# Questions About a Small Binder for a Phosphopantetheinyl Transferase

Target, a phosphopantetheinyl transferase (holo-ACP synthase) from Winogradskyella: MVGNDIVDIAKAKKDSNWQRPRFLDKLFTGKEQEFIKNSEDKTITVWQLWSMKEAAYKLYVQKHPSRFYAPKQFECVAHASIWKVNYKEFSCYLSIKKTTDYIVSEARLIPHKMTSELVVFKDENLKSQSQVLRDKLSERISKIESISTNSIEFQKSEFDIPIMKFDSKRMNVSLTHHGRFGAFAF

Starting binder, a 64-residue minibinder: MKEVTLNKEEIEVSNDDSNFKIAQKAFFKLFDMLGDSSDGEFGDIKILEIEVEEDDIKVYYEEL

Predicted complex (target, then binder):
Amino acid sequence: MVGNDIVDIAKAKKDSNWQRPRFLDKLFTGKEQEFIKNSEDKTITVWQLWSMKEAAYKLYVQKHPSRFYAPKQFECVAHASIWKVNYKEFSCYLSIKKTTDYIVSEARLIPHKMTSELVVFKDENLKSQSQVLRDKLSERISKIESISTNSIEFQKSEFDIPIMKFDSKRMNVSLTHHGRFGAFAF
Amino acid sequence: MKEVTLNKEEIEVSNDDSNFKIAQKAFFKLFDMLGDSSDGEFGDIKILEIEVEEDDIKVYYEEL
């Protein structure tokens, strides 16, 4: 089980006004807002925390299939050099990669190293990007499992949770894309 | 309870978006629309439900 989220930093800065009054109050807890306030780069920190919430949600719904939107209830917490997200009794671990161009957050039930694979797109067409992500994920699974890509089936559950099926196996996967960048994990 | 219909292409909804991501894109759009029309003065927004259709989403929300 895995959740991930990618943020194109340039696109996020262009397309979002997180500094608009009350934006932080609607989406972040008081503790998260204090962390943003004290950070060296507030914009990067806002989008890092947001990508962590999204990644944690995607992991959560793989374990507990549902649909809901409760961003404040997915609270990002730092303990030494370890990031976690808590939602009620649920807790998960975050691996985060930041570059000058993008942020990737990956959530799993245990401490881990980043396994999300980066994809750089030629264009910003959303349907094209979705197909490229699925094709690359299928190629990666094909190589690891030593099976034909034709024997791998992409499906979504009734809660729109992506699953790869092959050889009587079901594999939870996570796909994400924003702007010029995408990522997948399994 | 209030309702708005948002165009999926305009808010860049992807087939890979989780429900959380769709709700986030809807919230950001609503937040900008309400901020623009009220000079930044509007109630707190709580999204109650989202219905995803072919080309649009219907967003049910409250201003608290």

Every structure and every outcome described here is computed, not measured. Enzymes of this family attach the phosphopantetheine arm to carrier proteins.

The site on the target mixes three kinds of surface. There is a greasy, aromatic area built from Phe23, Leu27, Trp47, Trp50, Tyr57, Tyr69 and Pro71. Around it lie basic residues, including Lys11, Arg20, Arg22, Lys26 and Lys156. Two acidic residues, Asp5 and Glu54, sit close to the middle.

The starting binder meets this site mainly with its first helix, residues 19 to 36. Phe20, Phe27, Phe28 and Phe31 supply greasy contact, Lys21 pairs with the target's Asp5, and Asp32 and Asp36 pair with its Arg20. The loop before the helix adds polar contacts through Glu12, Ser14, Asn15, Asp16 and Ser18.

The starting binder is the first baseline. A design predicted to bind better replaces it; otherwise the baseline stays.

## 1. K21Y, Q24V and D32L

All three substitutions fall on the first helix. In the baseline, Lys21 forms a salt bridge with the target's Asp5 and a backbone hydrogen bond to Glu54, Gln24 hydrogen-bonds to Trp50, and Asp32 forms a salt bridge with Arg20. Should this variant be considered a downgrade from the baseline?

Result: Yes, a large downgrade is predicted, and the baseline stays. The variant has no reliably predicted placement, so its new contacts cannot be read. The likely reason is lost charge pairing, since neither Tyr21 nor Leu32 can replace a salt bridge.

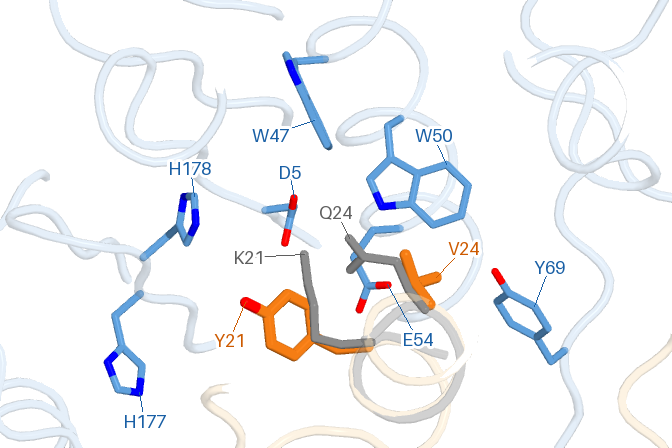
K21Y and Q24V laid onto the earlier design's pose, with the old side chains gray, the new ones orange and target residues including Asp5, Trp50 and Glu54 blue. Dashes in these pictures mark polar contacts in a single prediction; the discussion ignores those that don't recur across predictions.

## 2. N15Q and F31Q

Asn15, in the loop, makes a backbone hydrogen bond to the target's Lys156. Phe31, on the helix, lies against Arg20, Arg22 and Phe23. Relative to the baseline, is this variant predicted to be a tighter or a looser binder?

Result: Neither; the predicted affinity is about the same, and the baseline stays. Gln15 keeps the backbone bond and adds contact with Ser130 and Arg134, while Gln31 keeps only Arg20. Gains at one position may offset losses at the other.

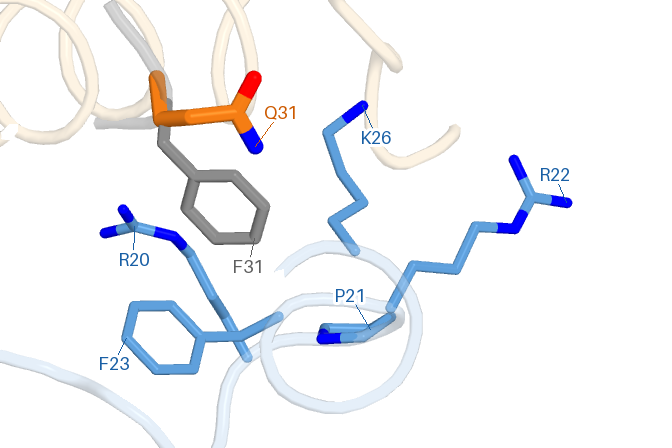
Close-up of F31Q, with the target's Arg20, Pro21, Arg22, Phe23 and Lys26.

## 3. E12K and N15S

Both positions are in the loop before the helix. Glu12 forms a salt bridge with the target's Lys11, though it also sits near the like-charged Asp15. Asn15 makes its backbone hydrogen bond to Lys156. Is predicted binding lower or higher after these substitutions?

Result: Lower, plainly so, and the baseline stays. Lys12 has only slight contact with Leu126. Ser15 keeps the backbone bond and gains a hydrogen bond to Ser130. The likely problem is Lys12, whose positive charge cannot pair with Lys11, though the two substitutions were not separated.

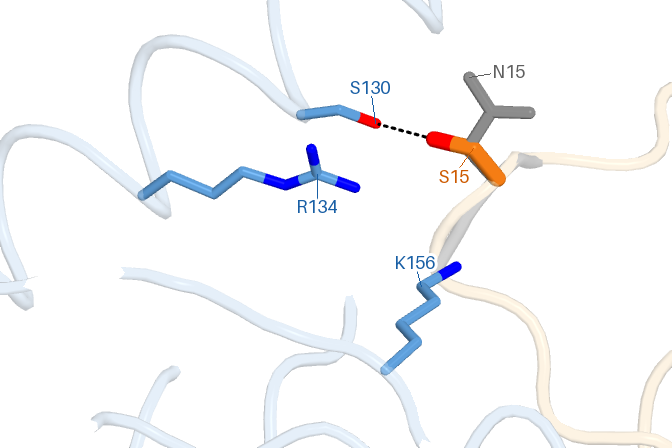
Close-up of N15S, with the target's Ser130, Arg134 and Lys156.

## 4. K21E and G43K

Lys21 again brings its salt bridge to Asp5 and its contact with Glu54. Gly43, in a loop, only grazes the target's Arg22. What is the predicted verdict on this pair?

Result: Unfavorable; weaker binding is predicted, and the baseline stays. Glu21 now sits near two residues of its own charge, Asp5 and Glu54, and repulsion is the likely cost. Lys43 finds no lasting contact, and nearby Phe42 loses its backbone hydrogen bond to Arg22, so the second substitution may contribute too.

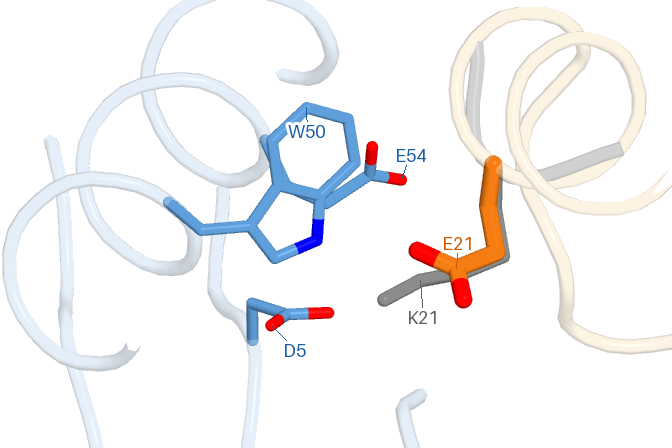
Close-up of K21E, with the target's Asp5, Trp50 and Glu54.

## 5. K21Y and I47L

Lys21 holds the same contacts with Asp5 and Glu54. Ile47, on the second strand, rests on the target's Tyr69. Would this pair be expected to hurt how the binder sticks to the target?

Result: Yes, it is predicted to hurt badly, and the baseline stays. As no trustworthy placement emerges, the new contacts are unknown. I47L exchanges one greasy side chain for another of equal size, so losing the positive charge at 21 is the likelier cause, though this is not isolated.

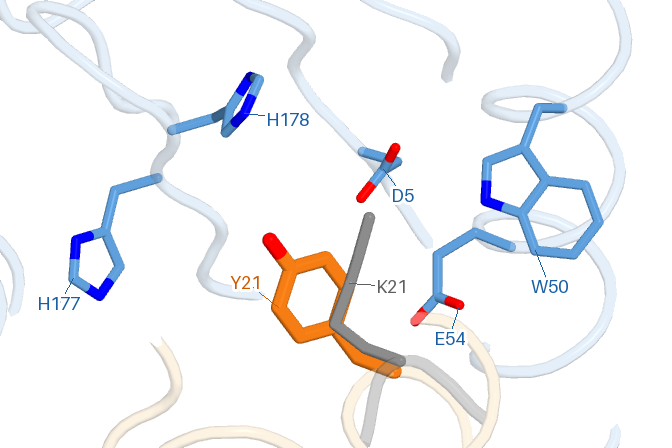
K21Y laid onto the earlier design's pose, with the target's Asp5, Trp50, Glu54, His177 and His178.

## 6. E12D and K21E

Glu12 pairs with the target's Lys11, and Lys21 with Asp5. The first substitution shortens an acidic side chain; the second reverses a charge. Pick the right word for this variant's predicted binding: stronger or weaker?

Result: Weaker, by a plain margin, and the baseline stays. The binder shifts on the target. Asp12 has no steady contact, Glu21 just reaches His177, and Ser14 and Asp16 lose hydrogen bonds. A negative charge at 21 is probably unwelcome beside Asp5 and Glu54.

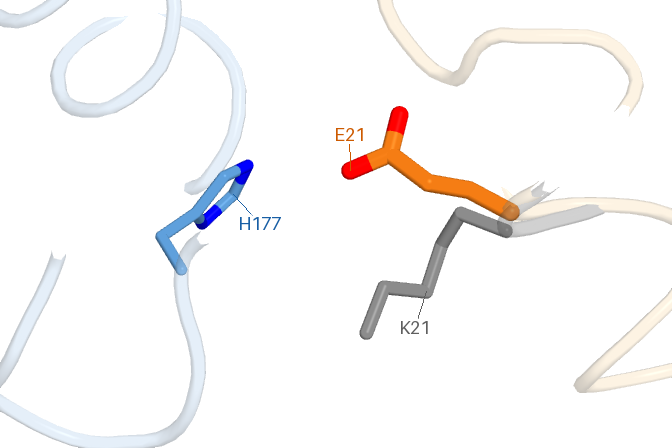
Close-up of K21E, with the old binder laid onto the new pose and the target's His177.

## 7. A23G and G35Y

Ala23, mid-helix, rests on the target's Tyr69. Gly35, near the helix end, hardly meets Arg20. Should this variant be considered a downgrade from the baseline?

Result: No, a predicted upgrade, and this design becomes the new baseline. Tyr35 now lies against Arg20 and Pro21, while Gly23 keeps only a trace of contact with Tyr69. The likely gain is the broad aromatic surface Tyr35 brings to a spot where glycine offered no side chain, though A23G came with it.

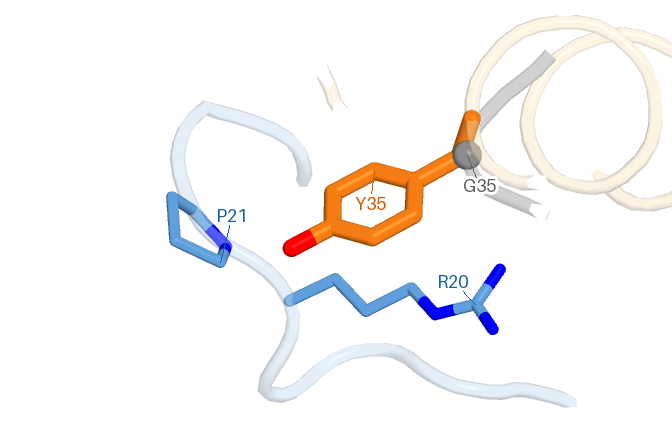
Close-up of G35Y, with the target's Arg20 and Pro21.

## 8. N15Y and F28L

Asn15 still makes its backbone hydrogen bond to Lys156. Phe28, on the helix, packs against the target's Ser16, Phe23 and Trp47. Is this variant predicted to be a tighter or a looser binder than the baseline?

Result: Looser, and the baseline stays. Tyr15 gains contact with Arg134, Phe154 and Lys156, yet the design still falls behind. Leu28 touches Phe23 and Trp50 but loses Ser16 and Trp47. Leucine lacks the aromatic ring of phenylalanine, which may matter in this aromatic area.

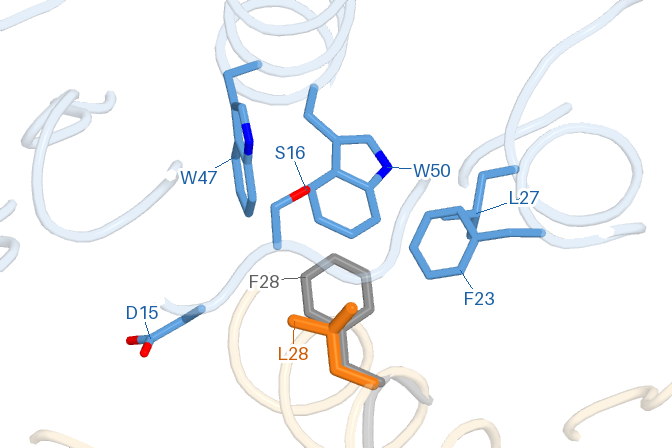
Close-up of F28L, with target residues including Ser16, Phe23, Trp47 and Trp50.

## 9. F27Y and D36N

Phe27 packs against the target's Phe23, Lys26, Leu27 and Tyr69. Asp36, at the helix end, forms a salt bridge with Arg20. Is predicted binding lower or higher after these substitutions?

Result: Lower, by a large margin, and the baseline stays. Tyr27 keeps only Lys26, and Asn36 has no steady contact. Asparagine carries no charge to pair with Arg20, and tyrosine's added polar group may suit the greasy surface poorly; the two effects cannot be separated.

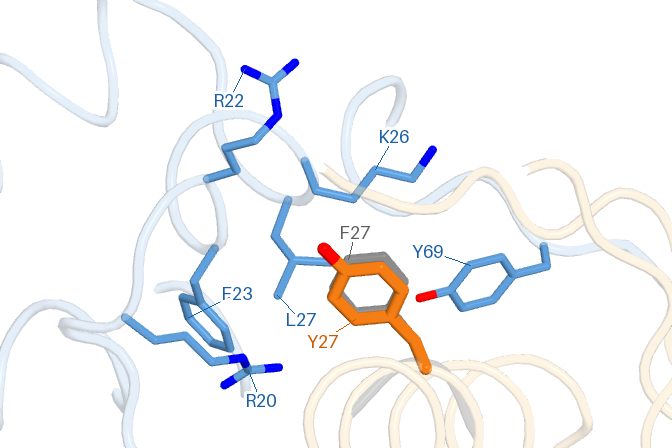
Close-up of F27Y, with target residues including Phe23, Lys26, Leu27 and Tyr69.

## 10. F20W and F28H

Phe20, at the start of the helix, covers the target's Trp50, Lys53, Glu54, Tyr57, Pro71 and Phe74. Phe28 meets Ser16, Phe23 and Trp47. What is the predicted verdict on this pair?

Result: Unfavorable; weaker binding is predicted, and the baseline stays. Trp20 keeps most of its neighbors, but His28 retains only Phe23. The binder also shifts, and Glu12 loses its salt bridge with Lys11. Histidine is more polar than phenylalanine, a likely drawback at 28, though F20W may share the blame.

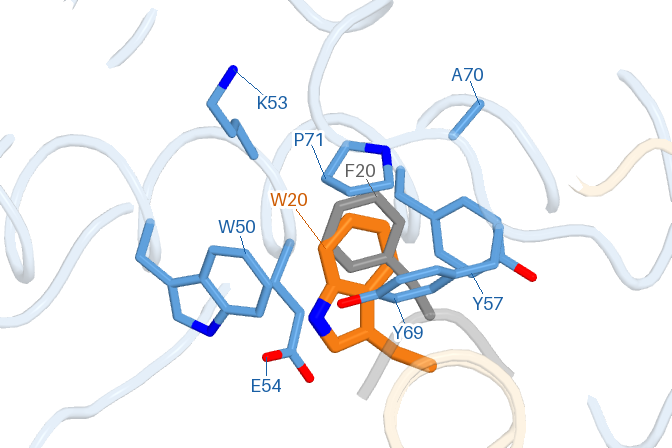
Close-up of F20W, with target residues including Trp50, Lys53, Tyr57, Tyr69 and Pro71.

## 11. N19Y and F20M

Asn19 opens the helix, resting on the target's Arg67 and hydrogen-bonding through its side chain to the backbone of Phe68. Phe20 has the broad contacts just described. Would this pair be expected to hurt how the binder sticks?

Result: No, it is predicted to help, and this design becomes the new baseline. Tyr19 lies on Arg67 and Phe68, while Met20 touches Lys53, Tyr57, Tyr69 and Pro71. Since Met20 has fewer neighbors than Phe20 had, the larger aromatic surface at 19 is a plausible source of the gain, but the pair was not split.

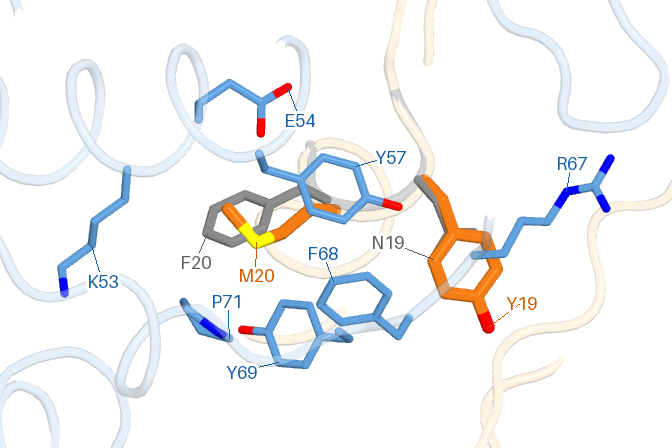
Close-up of N19Y and F20M, with target residues including Lys53, Tyr57, Arg67, Phe68 and Pro71.

## 12. S14Q and I45D

Ser14, in the loop, hydrogen-bonds to the target's His177. Ile45, on the second strand, makes slight contact with Lys26. Which word fits this variant's predicted binding: stronger or weaker?

Result: Weaker, and the baseline stays. Gln14 keeps the bond to His177 and adds Leu126, and Asp45 makes a backbone hydrogen bond to Lys26. However, Asp16 loses its contacts with Ser130 and His177. The bulkier Gln14 may be crowding it.

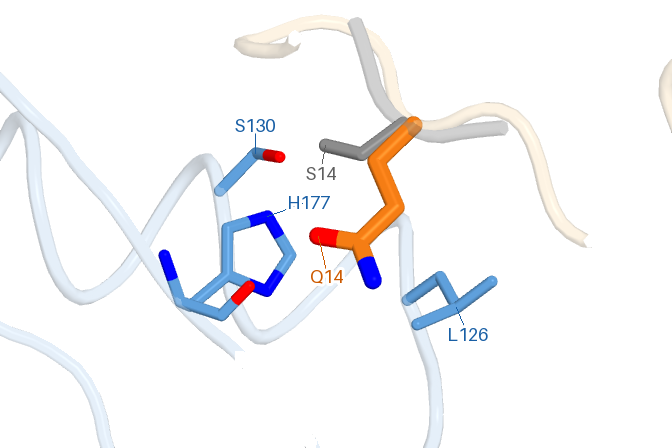
Close-up of S14Q, with the target's Leu126, Ser130 and His177.

## 13. S18W and Y35E

Ser18, just before the helix, hydrogen-bonds to the target's Glu54 and touches Tyr57 and Lys58. Tyr35 covers Arg20 and Pro21. Should this variant be considered a downgrade from the baseline?

Result: Yes, a large one is predicted, and the baseline stays. The binder moves, Trp18 ends up against Asp160, and Glu35 has only faint contact with Pro21. Tryptophan is far larger than serine and probably does not fit the original spot, though Y35E may add to the loss.

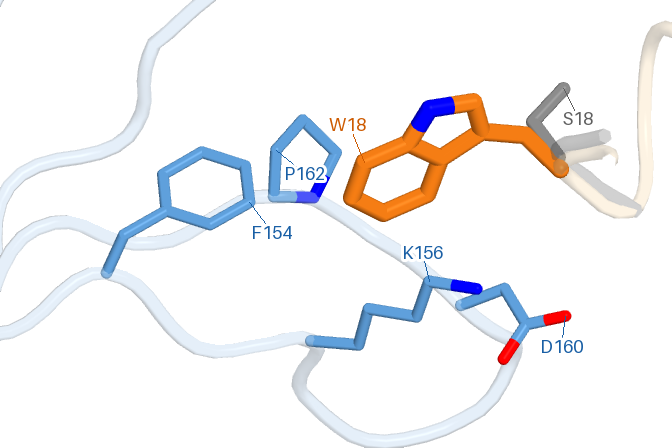
Close-up of S18W, with the old binder laid onto the new pose and the target's Phe154, Lys156, Asp160 and Pro162.

## 14. Y19L and K21E

Tyr19 lies on the target's Arg67 and Phe68, and Lys21 pairs with Asp5. Relative to the baseline, is this variant predicted to be a tighter or a looser binder?

Result: Looser, by a large margin, and the baseline stays. The binder shifts again: Leu19 reaches Arg67, Phe159 and Asp160, while Glu21 scarcely meets His177. The reversed charge at 21 is a likely cause, and the lost aromatic ring at 19 a possible second one.

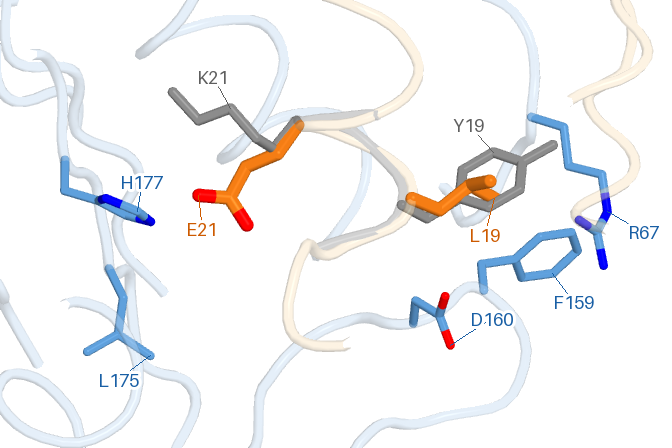
Close-up of Y19L and K21E, with the old binder laid onto the new pose and target residues including Arg67, Phe159, Asp160 and His177.

## 15. M20L and K21I

Met20 touches the target's Lys53, Tyr57, Tyr69 and Pro71; Lys21 pairs with Asp5 and contacts Glu54. Is predicted binding lower or higher after these substitutions?

Result: Lower, by far, and the baseline stays. Leu20 keeps most of its neighbors and gains Trp50. Ile21 still rests on Glu54 but loses the salt bridge and the backbone hydrogen bond. An uncharged side chain beside two acidic residues is the likely weakness.

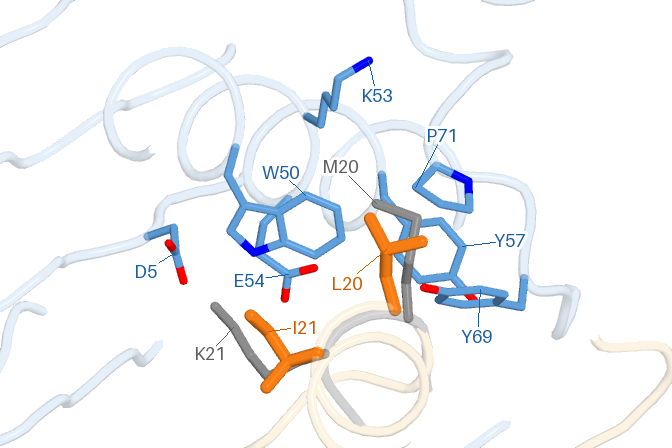
Close-up of M20L and K21I, with target residues including Asp5, Trp50, Glu54, Tyr57 and Pro71.

## 16. M20Y and K21Y

The same two helix positions change, from the same contacts, this time both to tyrosine. What is the predicted verdict?

Result: Strongly unfavorable; much weaker binding is predicted, and the baseline stays. The binder shifts, Tyr20 settles on Tyr57, Val61 and Ile161, and Tyr21 has only marginal contact with Leu126. Tyr21 cannot supply the positive charge that pairs with Asp5, though M20Y may also contribute.

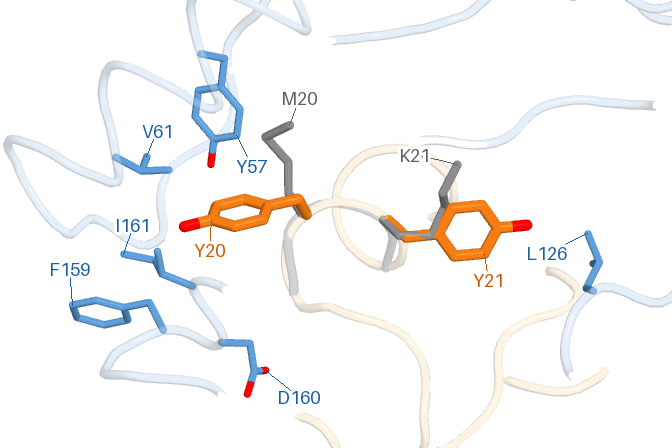
Close-up of M20Y and K21Y, with the old binder laid onto the new pose and target residues including Tyr57, Val61, Leu126 and Ile161.

## 17. Q24F, F31N and I45Y

Gln24, mid-helix, hydrogen-bonds to the target's Trp50 and packs on it. Phe31 lies on Arg20, Arg22 and Phe23, and Ile45 has slight contact with Lys26. Would these substitutions be expected to hurt how the binder sticks?

Result: No, they are predicted to help, and this design becomes the new baseline. Phe24 packs against Phe23, Leu27, Trp47 and Trp50. Asn31 hydrogen-bonds to the backbone of Pro21, and Tyr45 covers Arg22 and Lys26. An aromatic side chain at 24 suits its aromatic neighbors, a likely part of the gain, but the three changes were not tested apart.

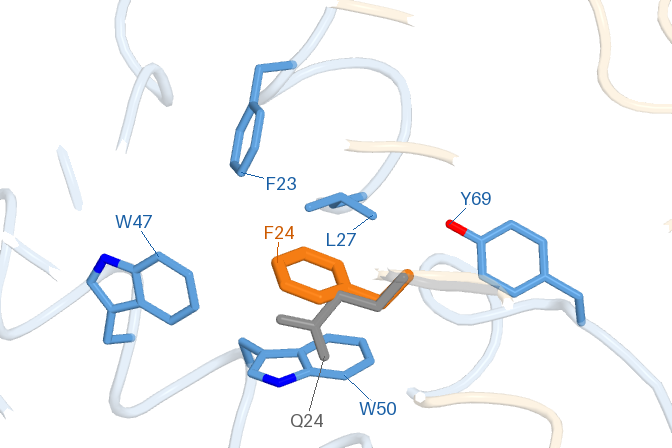
Close-up of Q24F, with the target's Phe23, Leu27, Trp47, Trp50 and Tyr69.

## 18. Y35E and D36A

Tyr35 packs on the target's Arg20 and Pro21, and Asp36 forms a salt bridge with Arg20. Which word fits this variant's predicted binding: stronger or weaker?

Result: Weaker, and the baseline stays. Glu35 forms its own salt bridge with Arg20, but Ala36 touches nothing steadily. One charge pair seems to replace another while the aromatic contact of Tyr35 is lost.

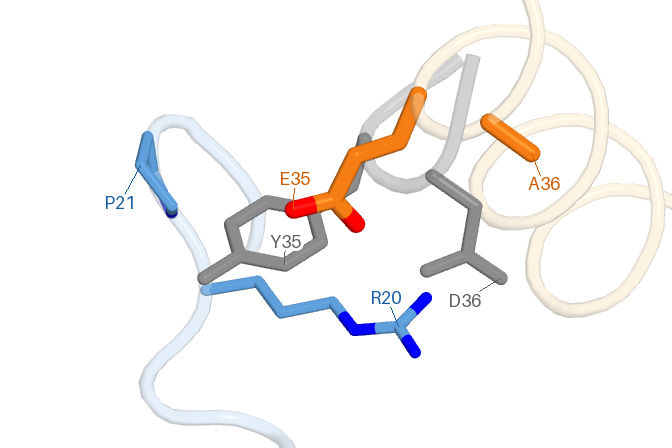
Close-up of Y35E and D36A, with the target's Arg20 and Pro21.

## The best design

The overall best is design 17, predicted to bind far more strongly than the starting binder. It carries N19Y, F20M, A23G, Q24F, F31N, G35Y and I45Y.

Final binder: MKEVTLNKEEIEVSNDDSYMKIGFKAFFKLNDMLYDSSDGEFGDYKILEIEVEEDDIKVYYEEL

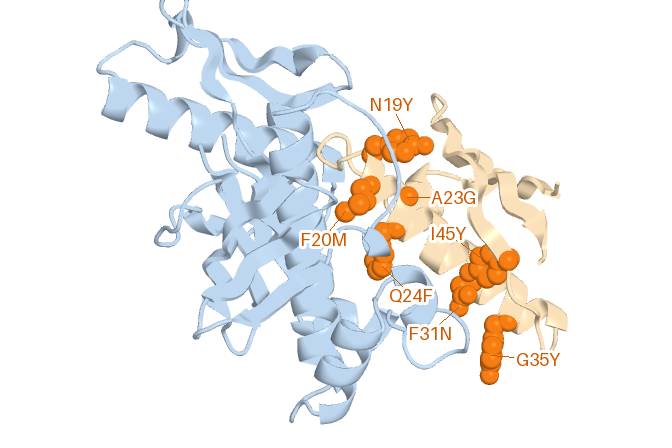
The whole final complex, with the target pale blue, the binder pale orange and the side chains that differ from the start shown as orange spheres.

## What this target wants from a binder

The predictions favor a helix that combines greasy contact with well-placed charge. Position 21 gives the most consistent lesson: lysine suits the acidic pair Asp5 and Glu54, and every design replacing it with tyrosine, glutamate or isoleucine is predicted to be weaker. Each had other changes too, but the pattern recurs.

Positions 24, 27 and 28 face the target's aromatic area, and phenylalanine is favored at all three. Leucine or histidine at 28, and tyrosine at 27, appear in weaker designs. Next to them, methionine at 20 and tyrosine at 19 came in together with a gain, so their separate worth is unknown.

At the helix end, the target's Arg20 favors aspartate at 32 and 36, with tyrosine at 35 packing alongside. Glutamate at 35 appears only in weaker designs, even when it forms a salt bridge. Position 31 looks tolerant: glutamine there left predicted binding about level, and asparagine was part of an improved design. Tyrosine at 45 arrived in that same design, covering Arg22 and Lys26.

In the loop, the predictions favor glutamate at 12 to pair with Lys11, and small serines at 14 and 18. Position 15 binds through its backbone, which persisted with every side chain tried, so extra contacts there promise little.

What to avoid, then, is negative or uncharged side chains at 21, loss of the acidic partners of Arg20, polar replacements at 27 and 28, and bulk at 18. Because substitutions always came in groups, these remain predicted tendencies, not proven rules.